The target was small ribosomal subunit protein uS9 from Pirellulaceae.

Target sequence: MVAVKKDKINGDALGTGRRKSSVARVRVRAGSGKIVVNSKPMGEYFVNAQDQASIKQTLDAVGLNEQVDVLVRVSGGGMTGQSGAVRMGLARALVSYDESLHEPLRDGSYLTRDSRMKERKKPGLRGARRGVQFSKR

Starting nanobody, numbered sequentially along the chain: QVQLVESGGGLVQAGGSLRLSCAASGSTFRIFKMGWYRQAPGKERELVAAILIKSGNTYYADSVKGRFTISRDNAKNTVYLQMNSLKPEDTAVYYCAALAYGRRDAYWGQGTQVTVSS

Computed backbone of the complex, before any changes:
């Protein structure tokens, strides 16, 4: 069972994620798709496209790209560890945002650490990884 | 295998209202999100409104906030889009879409035309 946490003042959904020595504290609220990490836009903080995509894939799995704002405080470790921590913290914050997201996030293995699933990720997107929501088929 | 059938489109004067319906049938137990997209001639398909089926949490594009309301009838696996204060720029084909657990691609309806005349 994933604990549901809300900010007492603003009602933002909260989640904490860990990856090696990295810790991310993630806040989610209804919004327009802003992702801010340590007071910087995500693209300025995480310069590696793979790290950026990893975070966005979590939103893709539940179809919430452009529909929520995400605020992150992350520390420790290197950038790959930090992006992994953010991915997990975001998944947990999304469950706090709406408990009906628990099953799609669990089915996509977003609620467990990647090291426990090292061989491969469960499918969340088919084929090429392009922010496919409500597919353009 | 889910089928989505839209209805309720048509021609309406600016300032008028329409209510779109989208009925889901088939293996619907895994659907967790439904919504409406629209596509005007020469433009990309854009998200208009969405609803999470179990919680009822909603999203609206800025261009429709305050004018459009998405809602659901849980008993019939049906979502509605109430469109008020319609403008000519709302003219488009409106598509219903659904996301389901364990499937990457969304289900899409055939679309229903909405035309708003000035």
């Amino acid at each position: 069972m994933v604990a549901v946490k809300k900010d007492k003042i603003n009602g933002d959904a909260l989640g904490t994620g860990r990856r090696k020595s990295s810790v991310a504290r993630v806040r989610v609220r209804a919004g327009s798709g802003k992702i801010v990490v340590n007071s910087k836009p995500m693209g300025e903080y995480f310069v590696n496209a793979q790290d950026q995509a990893s975070i966005k894939q979590t939103l893709d799995a539940v179809g919430l790209n452009e529909q929520v704002d995400v605020l992150v405080r992350v520390s420790g470790g290197g950038m790959t560890g930090q992006s992994g921590a953010v991915r997990m913290g975001l998944a947990r914050a999304l469950v706090s945002y709406d408990e009906s997201l628990h099953e799609p996030l669990r089915d996509g293995s977003y609620l467990t650490r990647d090291s426990r699933m090292k061989e491969r990720k469960k499918p969340g997107l088919r084929g090429a990884r392009r922010g496919v929501q409500f597919s353009k088929r | 295998q889910v089928q989505l059938v839209e209805s309720g489109g048509g021609l309406v004067q600016a300032g008028g209202s329409l209510r779109l319906s989208c009925a889901a049938s088939g293996s619907t137990f895994r659907i967790f999100k439904m919504g409406w997209y629209r596509q005007a001639p020469g433009k990309e398909r854009e998200l208009v409104a969405a609803i999470l089926i179990k919680s009822g949490n909603t999203y609206y594009a800025d261009s429709v906030k305050g004018r459009f309301t998405i809602s659901r009838d849980n008993a019939k696996n049906t979502v509605y889009l109430q469109m008020n204060s319609l403008k000519p720029e709302d003219t488009a084909v409106y598509y219903c879409a659904a996301l389901a657990y364990g499937r990457r691609d969304a289900y899409w309806g055939q679309g229903t035309q909405v035309t708003v005349s000035s």

All structures and effects on binding described here were computed, and none was tested by experiment.

## Step 1: positions 32 and 101

The change Phe32Pro/Tyr101Asp was predicted to destabilize binding relative to the starting nanobody. Phe32 in CDR1 had rested against target Val62, Leu101 and Pro104, and Tyr101 in CDR3 against target Glu103 and Pro104. The variant could not be placed reliably. Removing two rings from these helical residues and bringing an acid near target Glu103 may both have hurt. The starting design remained the parent sequence.

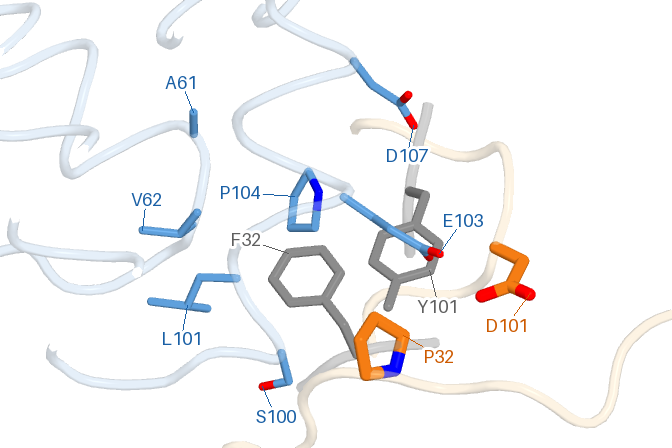
Phe32Pro/Tyr101Asp is laid onto the earlier pose near target Val62, Glu103 and Pro104, with old side chains gray, new ones orange and target residues blue. Only one of the repeated predictions is pictured each time, with dashes for its possible hydrogen bonds; the text goes by what most predictions agree on, which may be fewer bonds.

## Step 2: position 101

After Tyr101Leu, the binder was expected to bind far more tightly. The pose shifted, but leucine lay against target Glu103 and Pro104 just as tyrosine had. The contacts alone did not explain the gain, although a smaller aliphatic group may have fitted the helix more easily. This variant became the parent sequence.

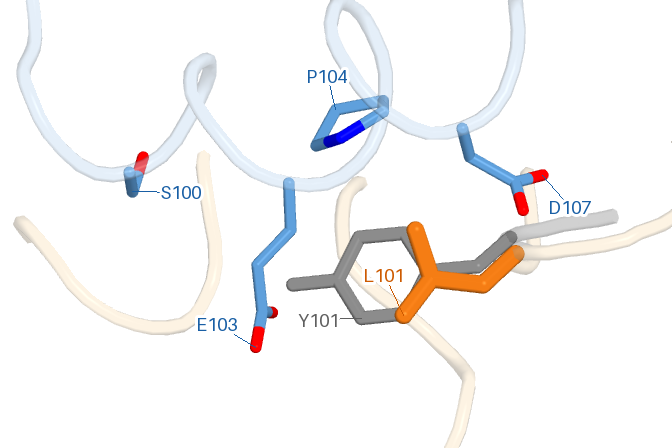
Tyr101Leu is shown beside target Glu103, Pro104 and Asp107.

## Step 3: positions 32 and 55

Variant Phe32Thr/Ser55Glu was computed to be strongly affinity-lowering. Phe32 had covered target Val62 and Pro104, while Ser55 in CDR2 had hydrogen-bonded to target Asp98. No dependable pose emerged. Threonine offered less nonpolar surface and glutamate probably faced a like charge, so either could have been responsible. Neither was kept.

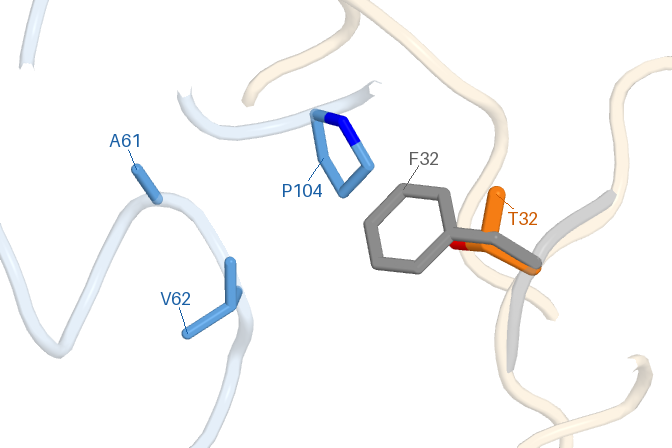
Phe32Thr is laid onto the earlier pose beside target Ala61, Val62 and Pro104.

## Step 4: positions 33 and 59

Compared with the parent sequence, the binder carrying Lys33Asn/Tyr59Phe showed a large gain in predicted affinity. Lys33 in CDR1 had hydrogen-bonded to target Gln67 and the Gly63 backbone, whereas the shorter asparagine bonded to the Val62 backbone. In CDR2, Tyr59 had leaned on target Gln67, and phenylalanine reached Leu64 and Tyr97 as well.

As the pose shifted, binder Leu47 met target Glu66 and binder Leu99 met target Val62. A shorter polar group and a ring without its hydroxyl may have allowed a closer approach, though their effects could not be separated. Both were carried forward.

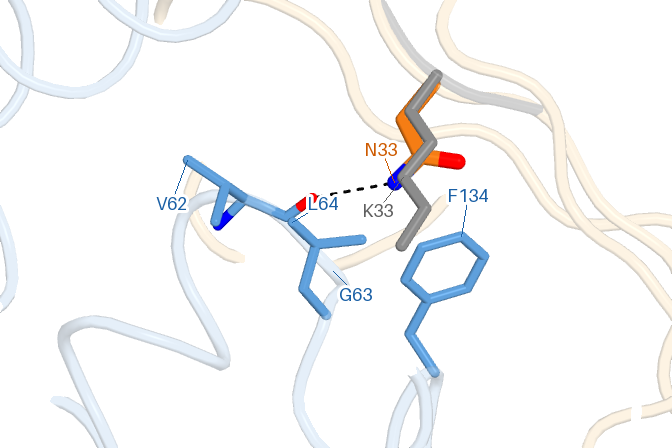
Lys33Asn is shown near target Val62, Gly63 and Leu64, with the old binder laid onto the new pose.

## Step 5: positions 98 and 104

For Ala98Val/Arg104Asn, the computed verdict was a strong destabilization of binding. Neither CDR3 residue had held a steady contact with the target. Val98 still had none, and Asn104 only grazed target Ser115 in a different pose. Direct contacts did not account for the loss, which may have reflected an altered loop shape. The parent sequence was retained.

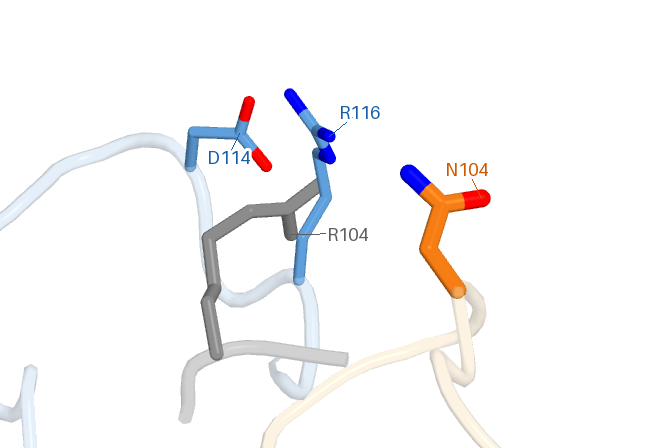
Arg104Asn is shown near target Asp114 and Arg116, with the old binder laid onto the new pose.

## Step 6: positions 59 and 104

After Phe59Arg/Arg104Gln, the binder was predicted to bind more loosely. Arg59 kept the contacts with target Leu64 and Gln67 and added a hydrogen bond to Gln67, but lost Tyr97. The pose moved, parting binder Leu47 from target Glu66, while position 104 still lacked a steady partner. The new bond apparently did not repay the lost packing, and the pair was dropped.

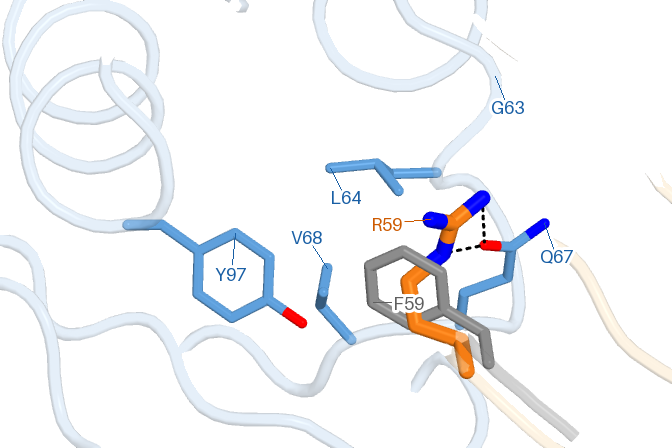
Phe59Arg is shown with target Leu64, Gln67 and Tyr97.

## Step 7: position 99

Variant Leu99Val was modeled as affinity-preserving. Shortening this CDR3 side chain gave up its packing against target Val62 and left only glancing contact with Ala61 and Gly63. In the shifted pose, the binder's framework Tyr37 gained a hydrogen bond to target Gln67, which may have compensated. The parent sequence kept leucine.

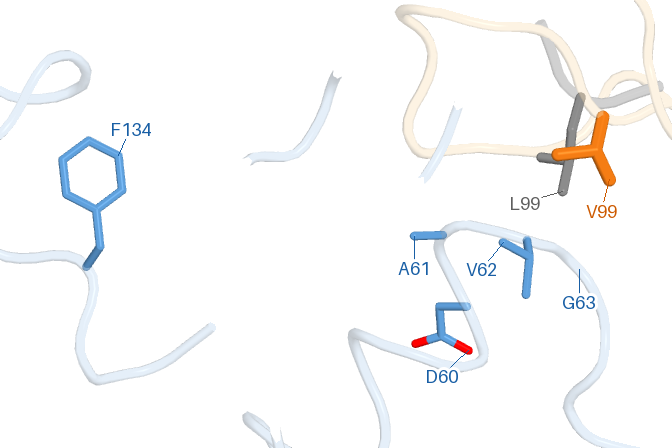
Leu99Val is shown with target Ala61, Val62 and Gly63.

## Step 8: positions 52, 59 and 101

Against the parent sequence, Leu52Phe/Phe59Ser/Leu101Glu showed a large loss of predicted affinity. Three packing residues were replaced at once: CDR2 Leu52 had rested on target Asp98 and Leu101, Phe59 on target Leu64, Gln67 and Tyr97, and the binder's own Leu101 on target Glu103 and Pro104. Without a reliable pose, crowding at 52, lost surface at 59 and charge repulsion at 101 all remained possible causes. The variant was set aside.

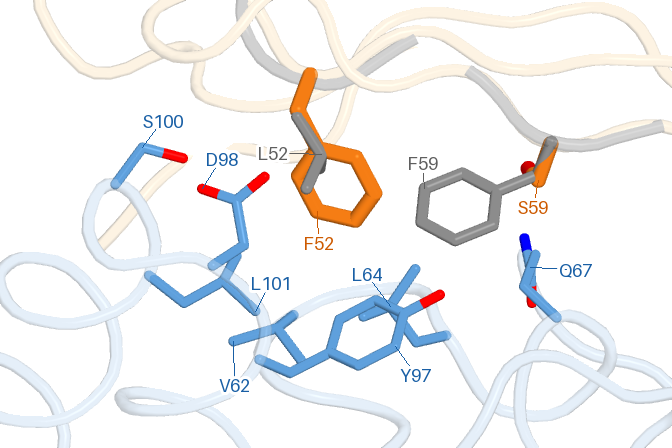
Leu52Phe/Phe59Ser is laid onto the earlier pose near target Leu64, Gln67, Tyr97, Asp98 and Leu101.

## Step 9: positions 52 and 59

The change Leu52Tyr/Phe59Met was predicted to be strongly destabilizing for binding. It altered the same two CDR2 packing sites, and the binder's placement was again uncertain. Tyrosine may have been too bulky beside target Asp98 and Leu101, or flexible methionine a poor substitute for the ring beside target Gln67. Neither was adopted.

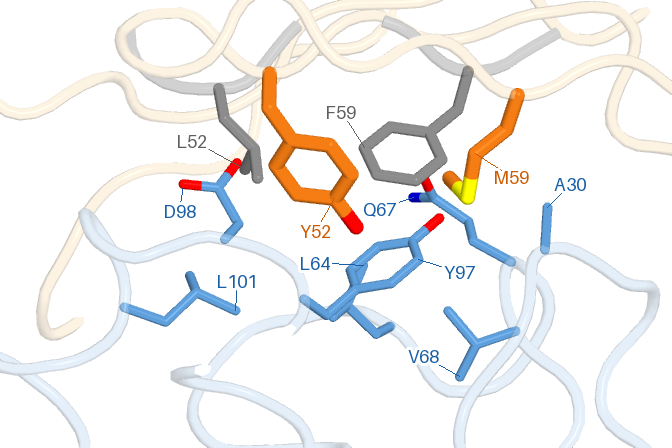
Leu52Tyr/Phe59Met is shown with target Leu64, Gln67, Tyr97, Asp98 and Leu101.

## Step 10: positions 29, 99 and 101

After Phe29Asp/Leu99Trp/Leu101Arg, the binder was expected to bind more tightly. Trp99 kept leucine's contact with target Val62, extended over Gly63 and hydrogen-bonded to the Asp60 backbone. Arg101 still lay along target Glu103 and Pro104 and added salt bridges to Glu103 and Asp107, despite the like charge of target Arg106 nearby. Both side chains thus combined packing surface with a polar group that leucine lacked. Position 29 in CDR1 had no steady contact before or after.

With the shift in pose, binder Arg30 paired with target Asp107 and binder Phe32 regained target Leu101, while binder Phe59 left target Leu64. No single change could be credited, and all three entered the parent sequence.

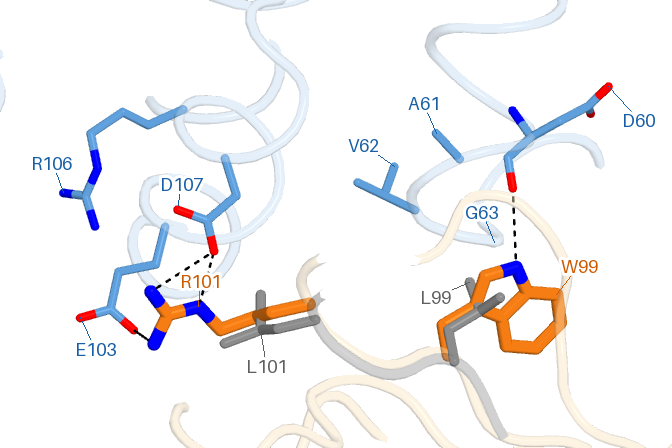
Leu99Trp/Leu101Arg is shown with target Asp60, Val62, Gly63, Glu103, Arg106 and Asp107.

## Step 11: position 30

Variant Arg30Gln was computed to leave affinity about the same. The CDR1 salt bridge to target Asp107 disappeared, and binder Asn33 gained a hydrogen bond to the target Gly63 backbone. The bridge seemed dispensable, perhaps because binder Arg101 also engaged that aspartate. The change was not carried forward.

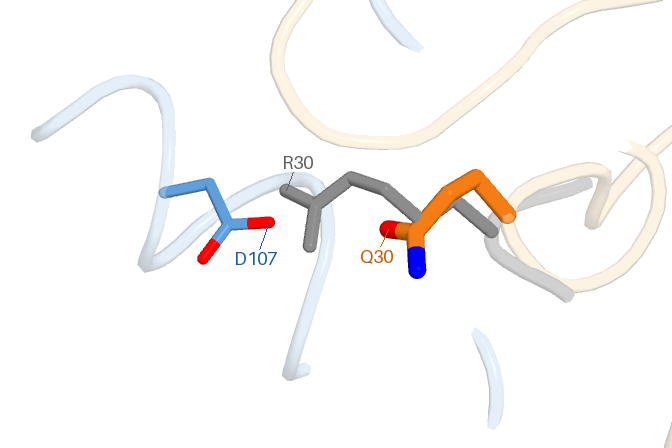
Arg30Gln is shown beside target Asp107.

## Step 12: positions 33, 52 and 104

Relative to the parent sequence, Asn33Asp/Leu52Tyr/Arg104Ser showed a large loss of modeled affinity. No trustworthy pose was obtained. Asn33 had bonded to the target Val62 backbone, and aspartate could not have replaced its side chain as a hydrogen-bond donor. Tyrosine again added bulk beside target Asp98 and Leu101. Binder Arg104 had only brushed target Gln57, Asp60, Ala61 and Tyr110. All three changes were discarded.

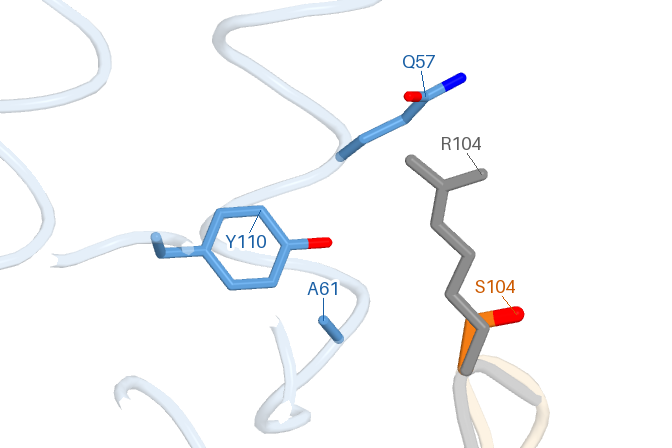
Arg104Ser is laid onto the earlier pose near target Gln57, Ala61 and Tyr110.

## Step 13: position 104

For Arg104Ser alone, the predicted verdict was neutral for binding. Serine kept faint contact with target Asp60 and Ala61. Binder Asn33, Tyr37 and Phe59 gained contacts with target Gly63, Gln67 and Leu64, respectively, without net benefit. This pointed to position 33, position 52 or both as the source of the preceding loss. The parent sequence stayed unchanged.

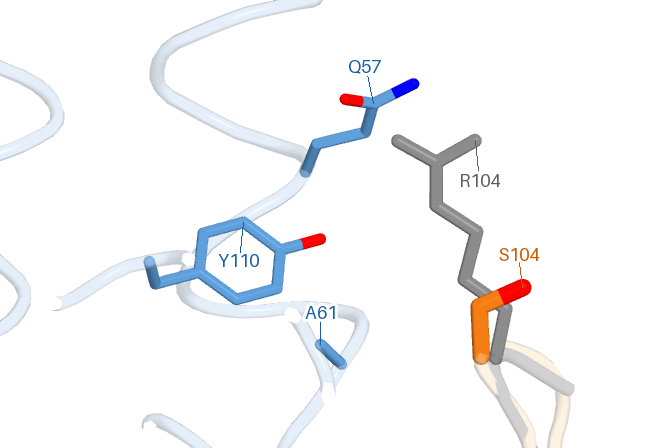
Arg104Ser is shown with target Gln57, Ala61 and Tyr110.

## Step 14: positions 50, 55 and 103

After Ala50Lys/Ser55Asp/Arg103Tyr, the binder was expected to bind far more loosely. In CDR2, Lys50 turned a slight touch on target Gln67 into packing and bonded to the Gly63 backbone. Asp55, however, replaced the hydrogen bond to target Asp98 with a close approach of two negative charges, a plausible cause of the loss. Tyr103 in CDR3 gave up a marginal contact with target Ala61. The shifted pose also separated binder Arg30 from target Asp107 and binder Leu47 from target Glu66. The variant was not kept.

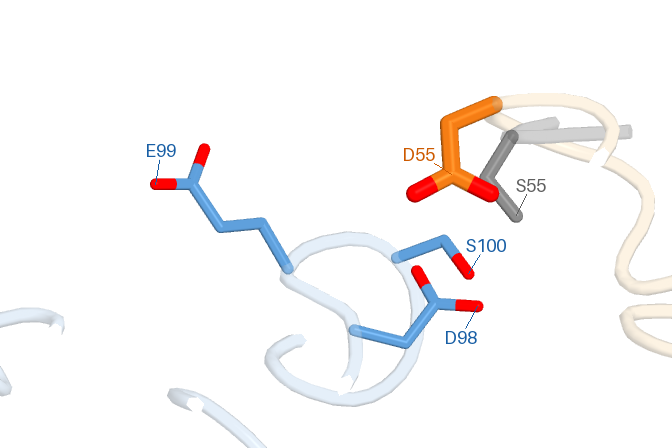
Ser55Asp is shown with target Asp98, Glu99 and Ser100.

## Step 15: positions 52 and 101

Variant Leu52Tyr/Arg101Ile was predicted to lower affinity sharply. Tyr52 left target Asp98, bonded to the Val62 and Gly63 backbone, and rested on Leu64 and Leu101. Binder Ile101 lay against target Glu103, Pro104 and Asp107 but could form no salt bridges. Binder Arg30 also lost its bridge to Asp107, which instead bonded to the backbone of binder Gly102. The new hydrogen bonds apparently failed to offset the lost charge pairing, the larger residue at 52, or both. The parent sequence stood.

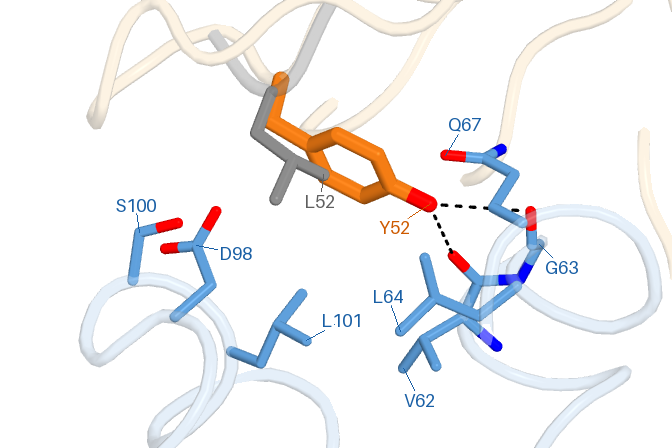
Leu52Tyr is shown with target Val62, Gly63, Leu64, Asp98 and Leu101.

## Step 16: position 55

Compared with the parent sequence, the binder carrying Ser55Ala showed a large loss of computed affinity. Removing the hydroxyl abolished the hydrogen bond to target Asp98. Binder Leu52 also lost target Leu101, and the salt bridges from binder Arg30 and Lys54 to target Asp107 and Glu103 opened. New contacts from binder Asn33 to target Gly63 and binder Lys54 to target Ser100 did not compensate. This single change isolated the importance of the serine, whose bond probably helped seat its neighbors, and alanine was not adopted.

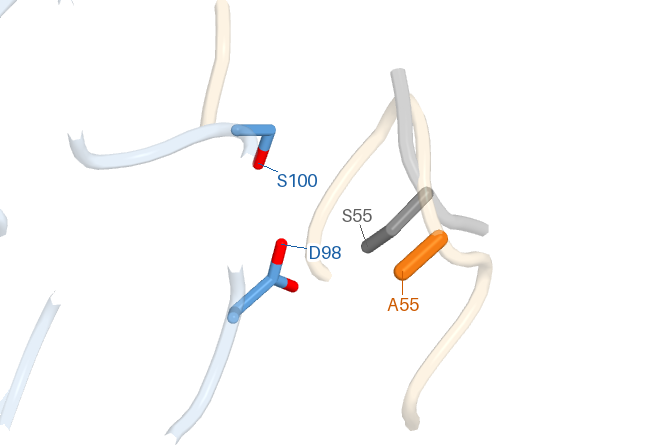
Ser55Ala is shown with target Asp98 and Ser100.

## The resulting design

The best design was the parent sequence formed in step 10. It differed from the start by Phe29Asp/Lys33Asn/Tyr59Phe/Leu99Trp/Tyr101Arg and was predicted to bind far better, with a confidently modeled interface.

Final sequence: QVQLVESGGGLVQAGGSLRLSCAASGSTDRIFNMGWYRQAPGKERELVAAILIKSGNTFYADSVKGRFTISRDNAKNTVYLQMNSLKPEDTAVYYCAAWARGRRDAYWGQGTQVTVSS

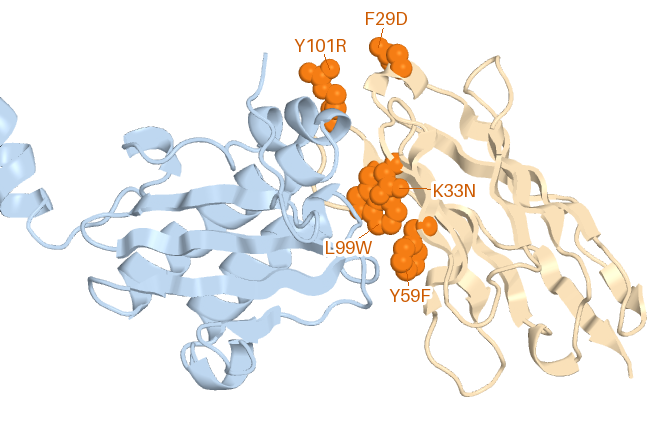
The final complex is shown with the target pale blue, the binder pale orange and the side chains that differ from the start as orange spheres.

Along the target's acidic stretch from Asp98 to Asp107, the predictions favored neutral hydrogen-bonding groups and positive charges. Binder Ser55 and Asn57 bonded to target Asp98, binder Lys54 paired with target Glu103, and binder Arg101 supplied both packing and salt bridges. At the target's Asp60 to Gly63 segment, they favored side chains able to bond to backbone, namely binder Asn33 and Trp99. Nonpolar packing came from binder Phe32, Leu47, Leu52 and Phe59, while Arg30 and Arg104 each tolerated a neutral polar replacement.

The predictions argued most directly against losing the hydroxyl of binder Ser55. They also disfavored variants with acids at binder positions 33, 55 or 101, an aromatic ring at 52, or no ring at 32 or 59, although each of those was tried only alongside other changes.